Engineer: A tryptophan on a helix sits in the site where this nanobody meets its target, a CHRD domain-containing protein from Actinomadura.

The target sequence is: MPLRFDGLYAEQGQTYTSFLRFFPTGEGMSASVEHDLPLEETVVSVASWLLPDHPHASRGPYSVEGNVLSFDATSKEGMVEYLGVIAPHGMELCLHSHSHINGHRAYGVYRYQRLSAS

The starting nanobody is: EVQLLESGGGEVQPGGSLRLSCAASGFTFSEHPMSWYRQAPGKQREWVSTILVSGSTTYAESVKGRFTISRDNAKNTLYLQMSSLRAEDTAVYYCATPLLRKRGTNTVLVFYWGQGTLVTVKP

Computed backbone of the complex, before any changes:
């Protein structure tokens, strides 16, 4: 049930892949990426964007109670709220998202992608 | 207009060295991580190295200890110093960065690529 911190969570859509990253500090980050590379190669580049000191990434606090994850990501465009459950071993997140930027609501499964070497 | 322009490729003997450059324009270079990728004939494009905004660097296992990524923010230029070159390093090398772009009501990362520069390590 533990949320994982050594990788990214990815939800592959038709046009974009959405990424979430969480830190032990209680902060999470998010970005969506237009398809270009295979997922494995995309993860490496997105991880360099989703770092706490990056000036442009969407970010905000998360909390975990039991297996329930709540995460609010804010950018200069607005906020996206995520709420849902962490699957066993933290390998998947099943989340509802609500964008206050454009009103979109969705359910998605975000699958864990481990980052290799530092 | 975003532009990435690689240079410095060529032919080299095994064990040799080359320095690649990537001139960048059309975005705030110093605020973005920059990466090198490569694509050998008949293979998928693969990640080589990244330099972060902080200046911290990471490398694919296959190039650690032989390649050094660096950047000069004053010149908007990314570098890759390649040493101890091997035949398996033969590829087209690309510099790349994902940048935020609006797509309708969404703001998403879009990958931008240079044209590539060919490195050939003779057998």
């Amino acid at each position: 049930m533990p949320l994982r911190f050594d990788g990214l969570y990815a939800e592959q859509g038709q046009t974009y892949t959405s990424f979430l990253r969480f830190f032990p500090t209680g902060e999470g980050m998010s970005a969506s990426v237009e398809h270009d590379l295979p997922l494995e190669e995309t993860v490496v580049s997105v991880a360099s964007w989703l770092l706490p000191d990056h000036p442009h990434a969407s970010r905000g606090p998360y909390s975990v109670e039991g297996n329930v994850l709540s995460f609010d990501a804010t950018s200069k465009e607005g906020m996206v709220e995520y709420l849902g459950v962490i699957a066993p071993h933290g390998m998947e997140l099943c989340l509802h998202s609500h964008s206050h930027i454009n009103g979109h609501r969705a359910y998605g499964v975000y699958r864990y992608q481990r980052l290799s070497a530092s | 207009e975003v532009q990435l322009l690689e240079s410095g490729g060529g032919e080299v003997q095994p064990g040799g060295s080359l320095r690649l450059s990537c001139a960048a324009s059309g975005f705030t270079f110093s605020e973005h991580p920059m990466s090198w990728y490569r694509q050998a004939p008949g293979k998928q494009r693969e990640w080589v190295s990244t330099i972060l905004v902080s200046g911290s660097t990471t490398y694919a296992e296959s190039v650690k200890g032989r390649f050094t990524i660096s950047r000069d923010n004053a010149k908007n230029t990314l570098y890759l110093q390649m040493s101890s070159l091997r035949a398996e390093d033969t590829a087209v090398y690309y510099c790349a960065t994902p940048l935020l772009r609006k797509r309708g009501t969404n703001t998403v990362l879009v990958f931008y690529w240079g044209q590539g520069t060919l490195v050939t390590v003779k057998p």

How do they fit together?

Analyst: That tryptophan is target W49, and binder P33, P98 and L100 gather around it. In CDR3, L109 pairs its backbone with target strand residues S32 and E34, while F111 lies against target V33, D36, L37 and S45. Numbering runs sequentially along each chain and follows no antibody scheme. All the structures and binding effects here are computed predictions, and none is an experimental measurement.

Engineer: What does T58S do in CDR2?

Analyst: It is expected to hurt badly. Binder T58 rests against target S118, and serine keeps its hydroxyl but lacks its methyl group. The variant has no reliably predicted pose, so the contacts cannot explain why so small a change costs so much.

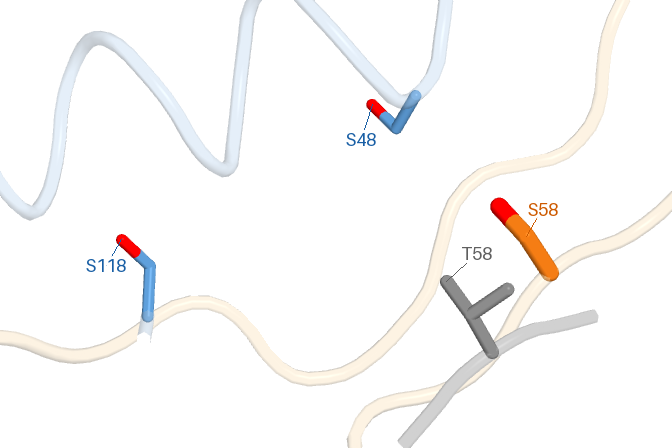
T58S is shown near target S48 and S118, with the old side chain gray, the new one orange and target residues blue. The close-ups each come from a single predicted structure, whose polar contacts are dashed; a bond that most other predictions lack is treated as absent in the text.

Engineer: And H32L/L99R, in CDR1 and CDR3?

Analyst: This pair is also expected to hurt a great deal. Binder H32 only grazes target W49 and H56, and binder L99 has no consistent target contact. They might support the shapes of their loops, but the variant's placement is uncertain and neither mutation can be blamed separately.

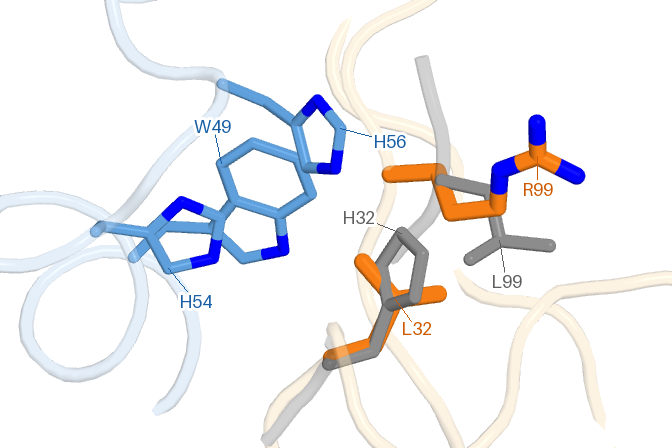
H32L/L99R is laid onto the earlier design's pose, beside target W49, H54 and H56.

Engineer: What about L109R, where CDR3 meets the target strand?

Analyst: Predicted binding stays about the same. Arginine keeps the backbone pairing and the packing against target V33 and W49, trading contact with target A31 for a hydrogen bond to the backbone of target H56. Its long hydrocarbon stem may stand in for leucine. The starting sequence remains the best design so far.

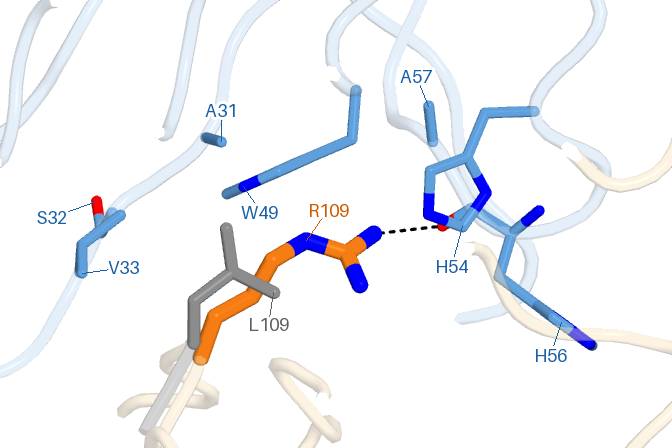
L109R appears with target A31, S32, V33, W49 and H56.

Engineer: How does L52T/V53I fare in CDR2?

Analyst: Together they are expected to hurt severely. Binder position 52 exchanges packing on target S48 and L51 for a hydrogen bond to target D53, and I53 meets target P55. Elsewhere, hydrogen bonds disappear from binder E31 to target H56 and from binder P98 to target W49. The neighboring loops may be displaced, though this variant cannot say by which mutation.

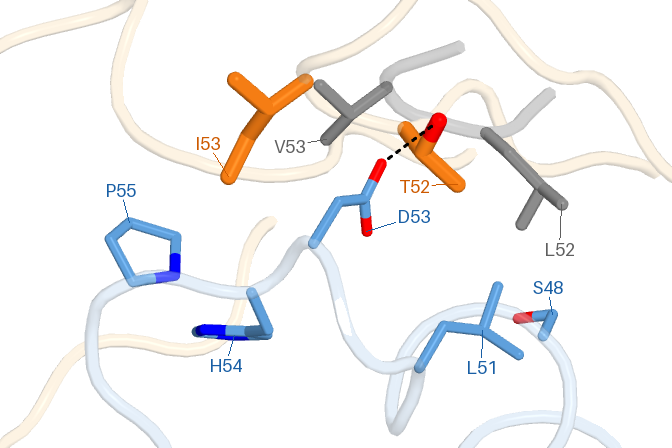
L52T/V53I is drawn with target S48, L51, D53, H54 and P55.

Engineer: What happens with P98L, near the start of CDR3?

Analyst: It is expected to help greatly. Proline touches only target W49. Leucine keeps that packing and the backbone hydrogen bond, and also reaches target S45 and V46, probably filling space along the helix. In the binder framework, Y37 gains a hydrogen bond to target S45, and Q44 meets target P38. P98L is carried forward in the best design so far.

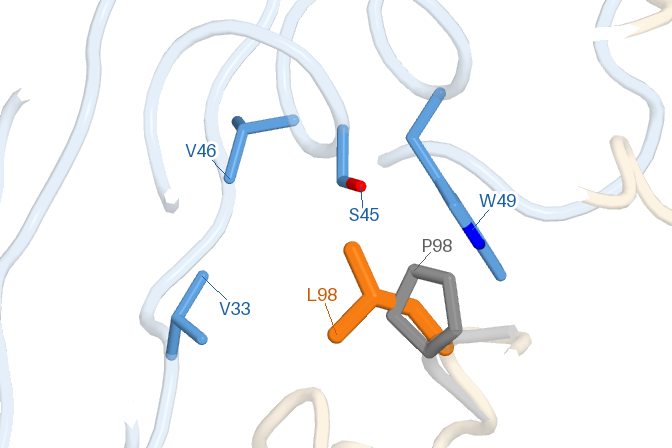
P98L is shown among target V33, S45, V46 and W49.

Engineer: On that background, what does E31H/P33T do in CDR1?

Analyst: It is expected to make little difference and is not kept. Binder E31 packs against target P55 and H56 and hydrogen-bonds to the latter, whereas histidine only brushes H56. Threonine at 33 keeps target W49 but loses S48 and H54. New contacts from binder W47 and T50 to target S48 may compensate.

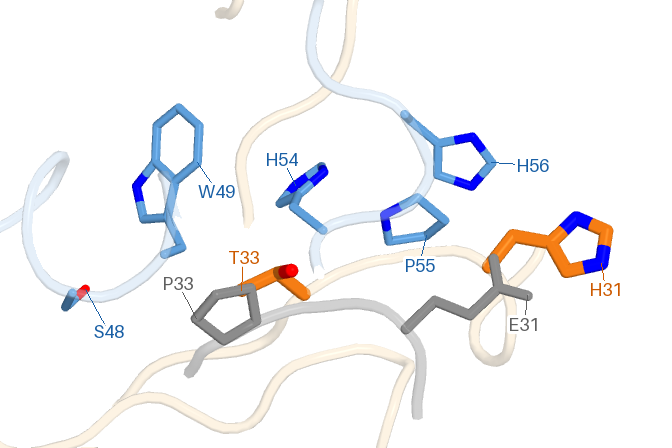
E31H/P33T appears beside target S48, W49, H54, P55 and H56.

Engineer: And P33S alone?

Analyst: The prediction is again neutral, so proline stays. Serine replaces packing against target S48, W49 and H54 with a hydrogen bond to the backbone of S48, apparently an even exchange.

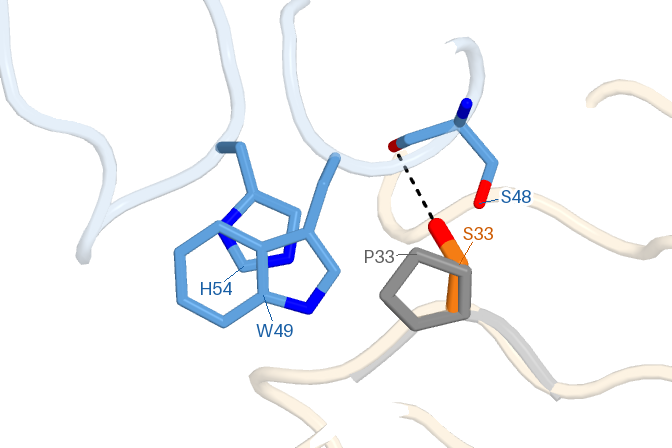
P33S is drawn with target S48, W49 and H54.

Engineer: What about E31M/L100F, spanning CDR1 and CDR3?

Analyst: That combination is expected to hurt. Methionine still touches target P55 but gives up the hydrogen bond and packing with target H56. Phenylalanine keeps target W49 and reaches H56 itself. Binder L98, however, loses its backbone hydrogen bond to W49, and binder L109 leaves target A31. Either the lost polar group or crowding by the ring could be responsible.

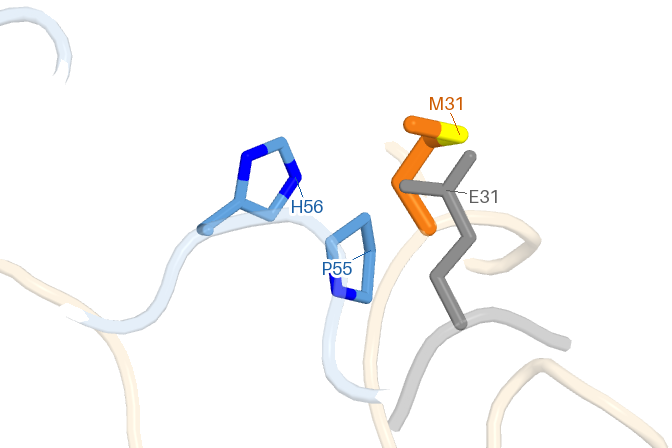
E31M is shown with target P55 and H56.

Engineer: Does V108I in CDR3 change anything?

Analyst: No real change in binding is expected, and valine stays. Isoleucine keeps the contacts with target Y16 and S32 and adds E34, while binder E31 slips off target P55. There seems to be room for the extra carbon but little reward.

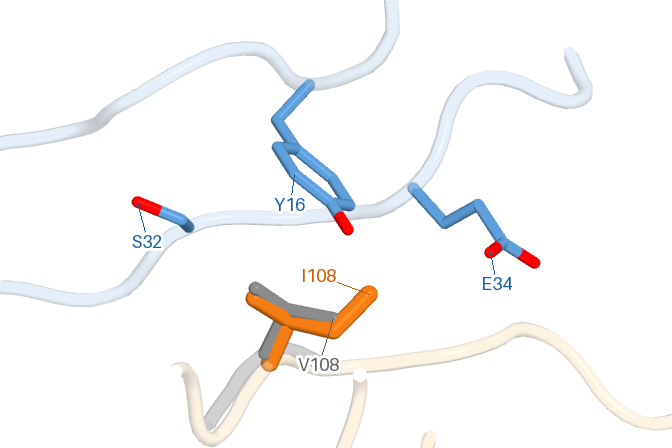
V108I appears against target Y16, S32 and E34.

Engineer: Back at binder position 98, what does L98T do?

Analyst: Threonine is expected to hurt. It retains packing on target W49 but loses the backbone hydrogen bond there, along with target S45 and V46. Binder E31 also lets go of target P55 and H56. A short, partly polar side chain probably cannot cover the helix as leucine does, and new binder contacts with target S48 and H56 seem not to make up for it.

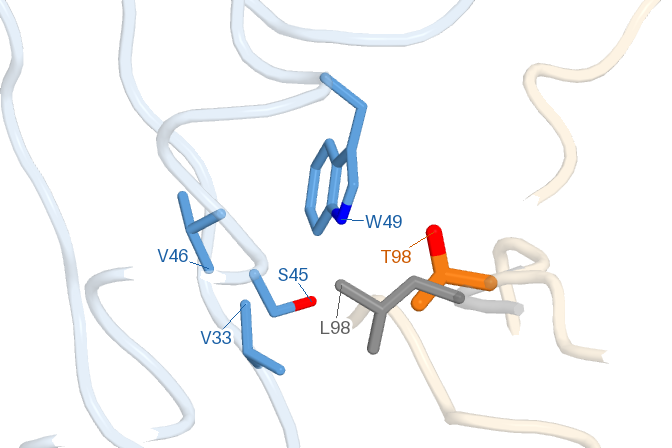
L98T is drawn among target V33, S45, V46 and W49.

Engineer: And L98N?

Analyst: This one is expected to hurt heavily. Asparagine likewise touches only target W49, with the same shifts elsewhere. It is close to leucine in shape, which suggests that nonpolar character matters here as well as reach. The contacts do not explain why it costs more than threonine.

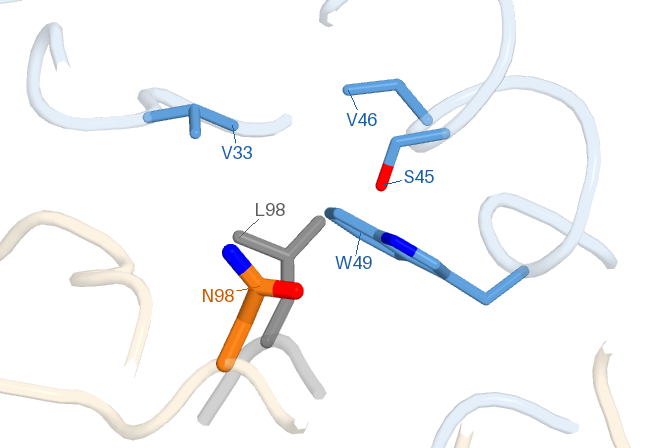
L98N is shown with target V33, S45, V46 and W49.

Engineer: What about F111T, toward the end of CDR3?

Analyst: It is expected to hurt sharply. In the best design so far, the phenylalanine spans target D36, L37, T42 and S45, whereas threonine scarcely reaches D36. Binder E31 also loses its packing against target P55 and H56. Removing the ring likely leaves a gap between the target's loop and helix.

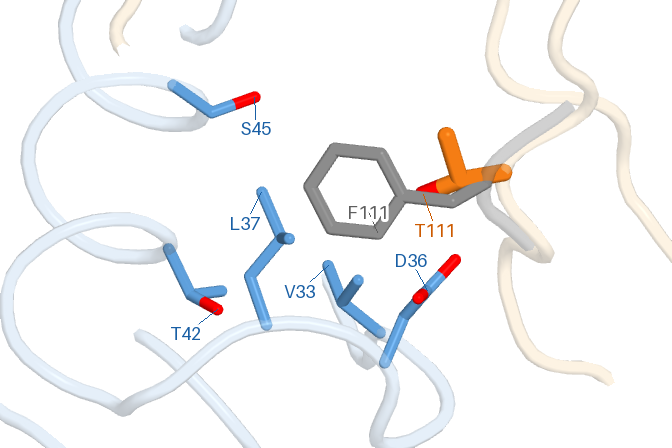
F111T appears with target V33, D36, L37, T42 and S45.

Engineer: How does L52T/T105Y do, in CDR2 and CDR3?

Analyst: The pair is expected to help, and both join P98L in the best design so far. T52 again swaps packing on target S48 and L51 for a hydrogen bond to target D53. Binder T105 hydrogen-bonds to and packs against target N102, while tyrosine makes only a backbone hydrogen bond there. Binder W47 and T50 settle against target S48, though other contacts go, including binder P33 with S48. Neither mutation earns the credit alone. Since L52T also occurs in the unfavorable L52T/V53I, the accompanying mutation or the presence of L98 seems to matter.

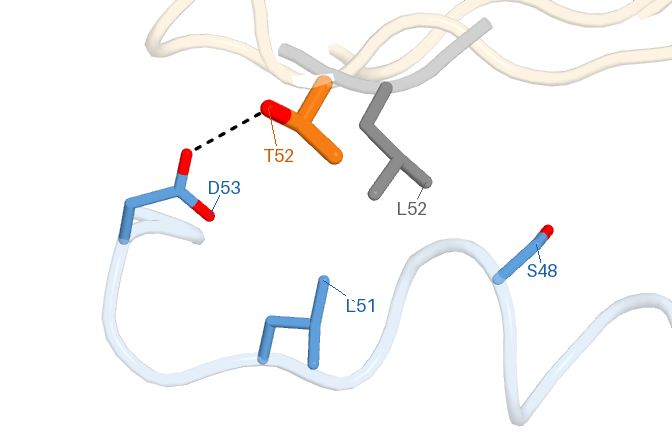
L52T is drawn beside target S48, L51 and D53.

Engineer: From there, what does F111H do?

Analyst: Histidine is expected to hurt. Phenylalanine here contacts target V33, D36 and L37, and histidine keeps only D36. Packing also disappears from binder R45 to target L37, binder L98 to target V33 and binder W113 to target D36. A smaller, more polar ring appears to be a poor match for this patch.

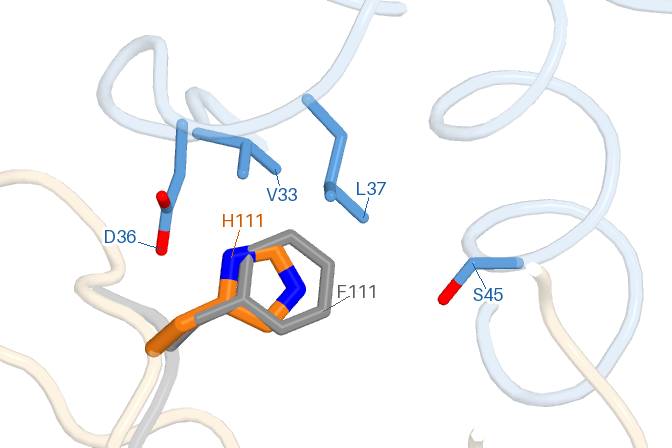
F111H is shown among target V33, D36, L37 and S45.

Engineer: And S54N/L109V, in CDR2 and CDR3?

Analyst: Binding is predicted to be essentially unchanged, and neither is kept. Asparagine retains the packing and backbone hydrogen bond with target D53 but loses serine's additional hydrogen bond. Valine preserves the strand pairing and the contacts with target V33 and W49. Around target S45 and S48, gains and losses may cancel.

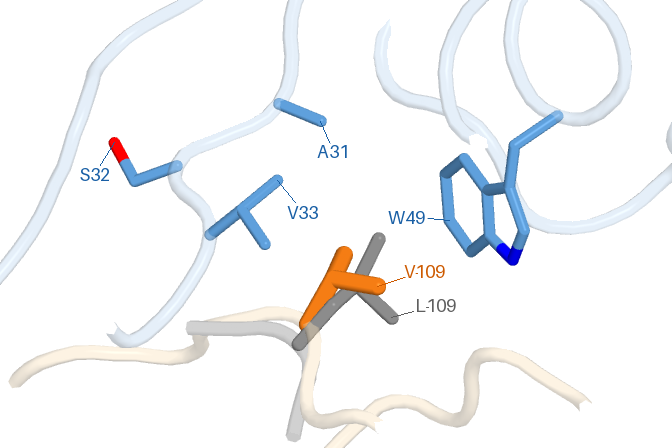
L109V appears with target A31, S32, V33 and W49.

Engineer: What does L109N do?

Analyst: It is expected to help and is carried forward. Asparagine keeps the backbone pairing with target S32 and E34 and still lies against target V33 and W49. It adds a hydrogen bond to the backbone of S32, and binder F111 regains target S45. The amide plausibly secures the strand pairing in a way that leucine, valine and arginine do not.

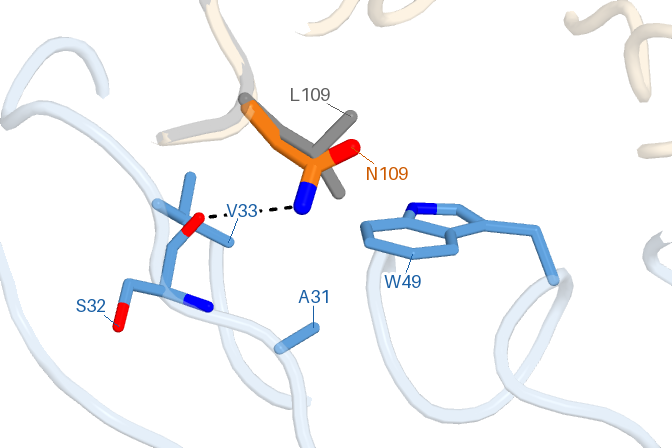
L109N is drawn with target A31, S32, V33 and W49.

Engineer: Which design comes out best overall?

Analyst: The one carrying L52T/P98L/T105Y/L109N. Together these mutations are expected to help greatly relative to the start, and the interface is predicted with confidence.

Its sequence is: EVQLLESGGGEVQPGGSLRLSCAASGFTFSEHPMSWYRQAPGKQREWVSTITVSGSTTYAESVKGRFTISRDNAKNTLYLQMSSLRAEDTAVYYCATLLLRKRGYNTVNVFYWGQGTLVTVKP

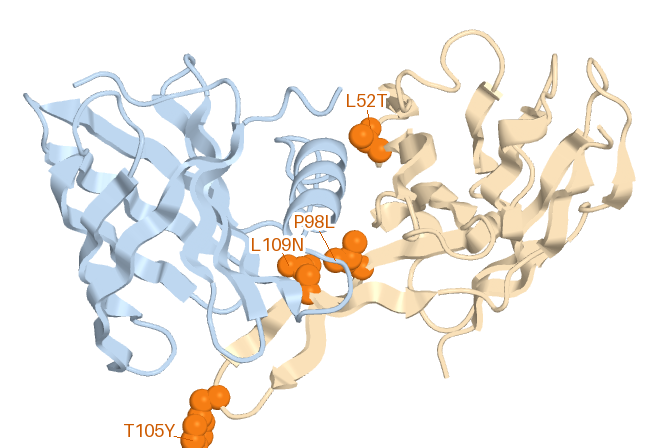
The whole final complex has the target in pale blue and the binder in pale orange, with the side chains changed by L52T/P98L/T105Y/L109N as orange spheres.

Engineer: So what does this target want from a binder?

Analyst: The predictions favor an interface carried by CDR3. Binder position 98 does best with leucine, a nonpolar side chain that reaches beyond target W49 to the surrounding surface. Position 111 favors phenylalanine's large hydrophobic ring against target V33, D36, L37 and S45. Position 109 pairs with the target strand through its backbone and tolerates varied side chains, with asparagine preferred among those tried.

Around that core, the favored design has small hydroxyl-bearing residues at binder 52 and 54 facing target D53, though T52 is supported only together with Y105. Framework residues Y37, R45 and W113 cover target L37. Binder positions 33 and 108 accept modest changes without predicted gain.

The predictions argue against proline or short polar residues at binder 98, and against smaller, more polar replacements at 111. They also disfavor T58S and the pairs H32L/L99R, L52T/V53I and E31M/L100F, for which the causes remain uncertain.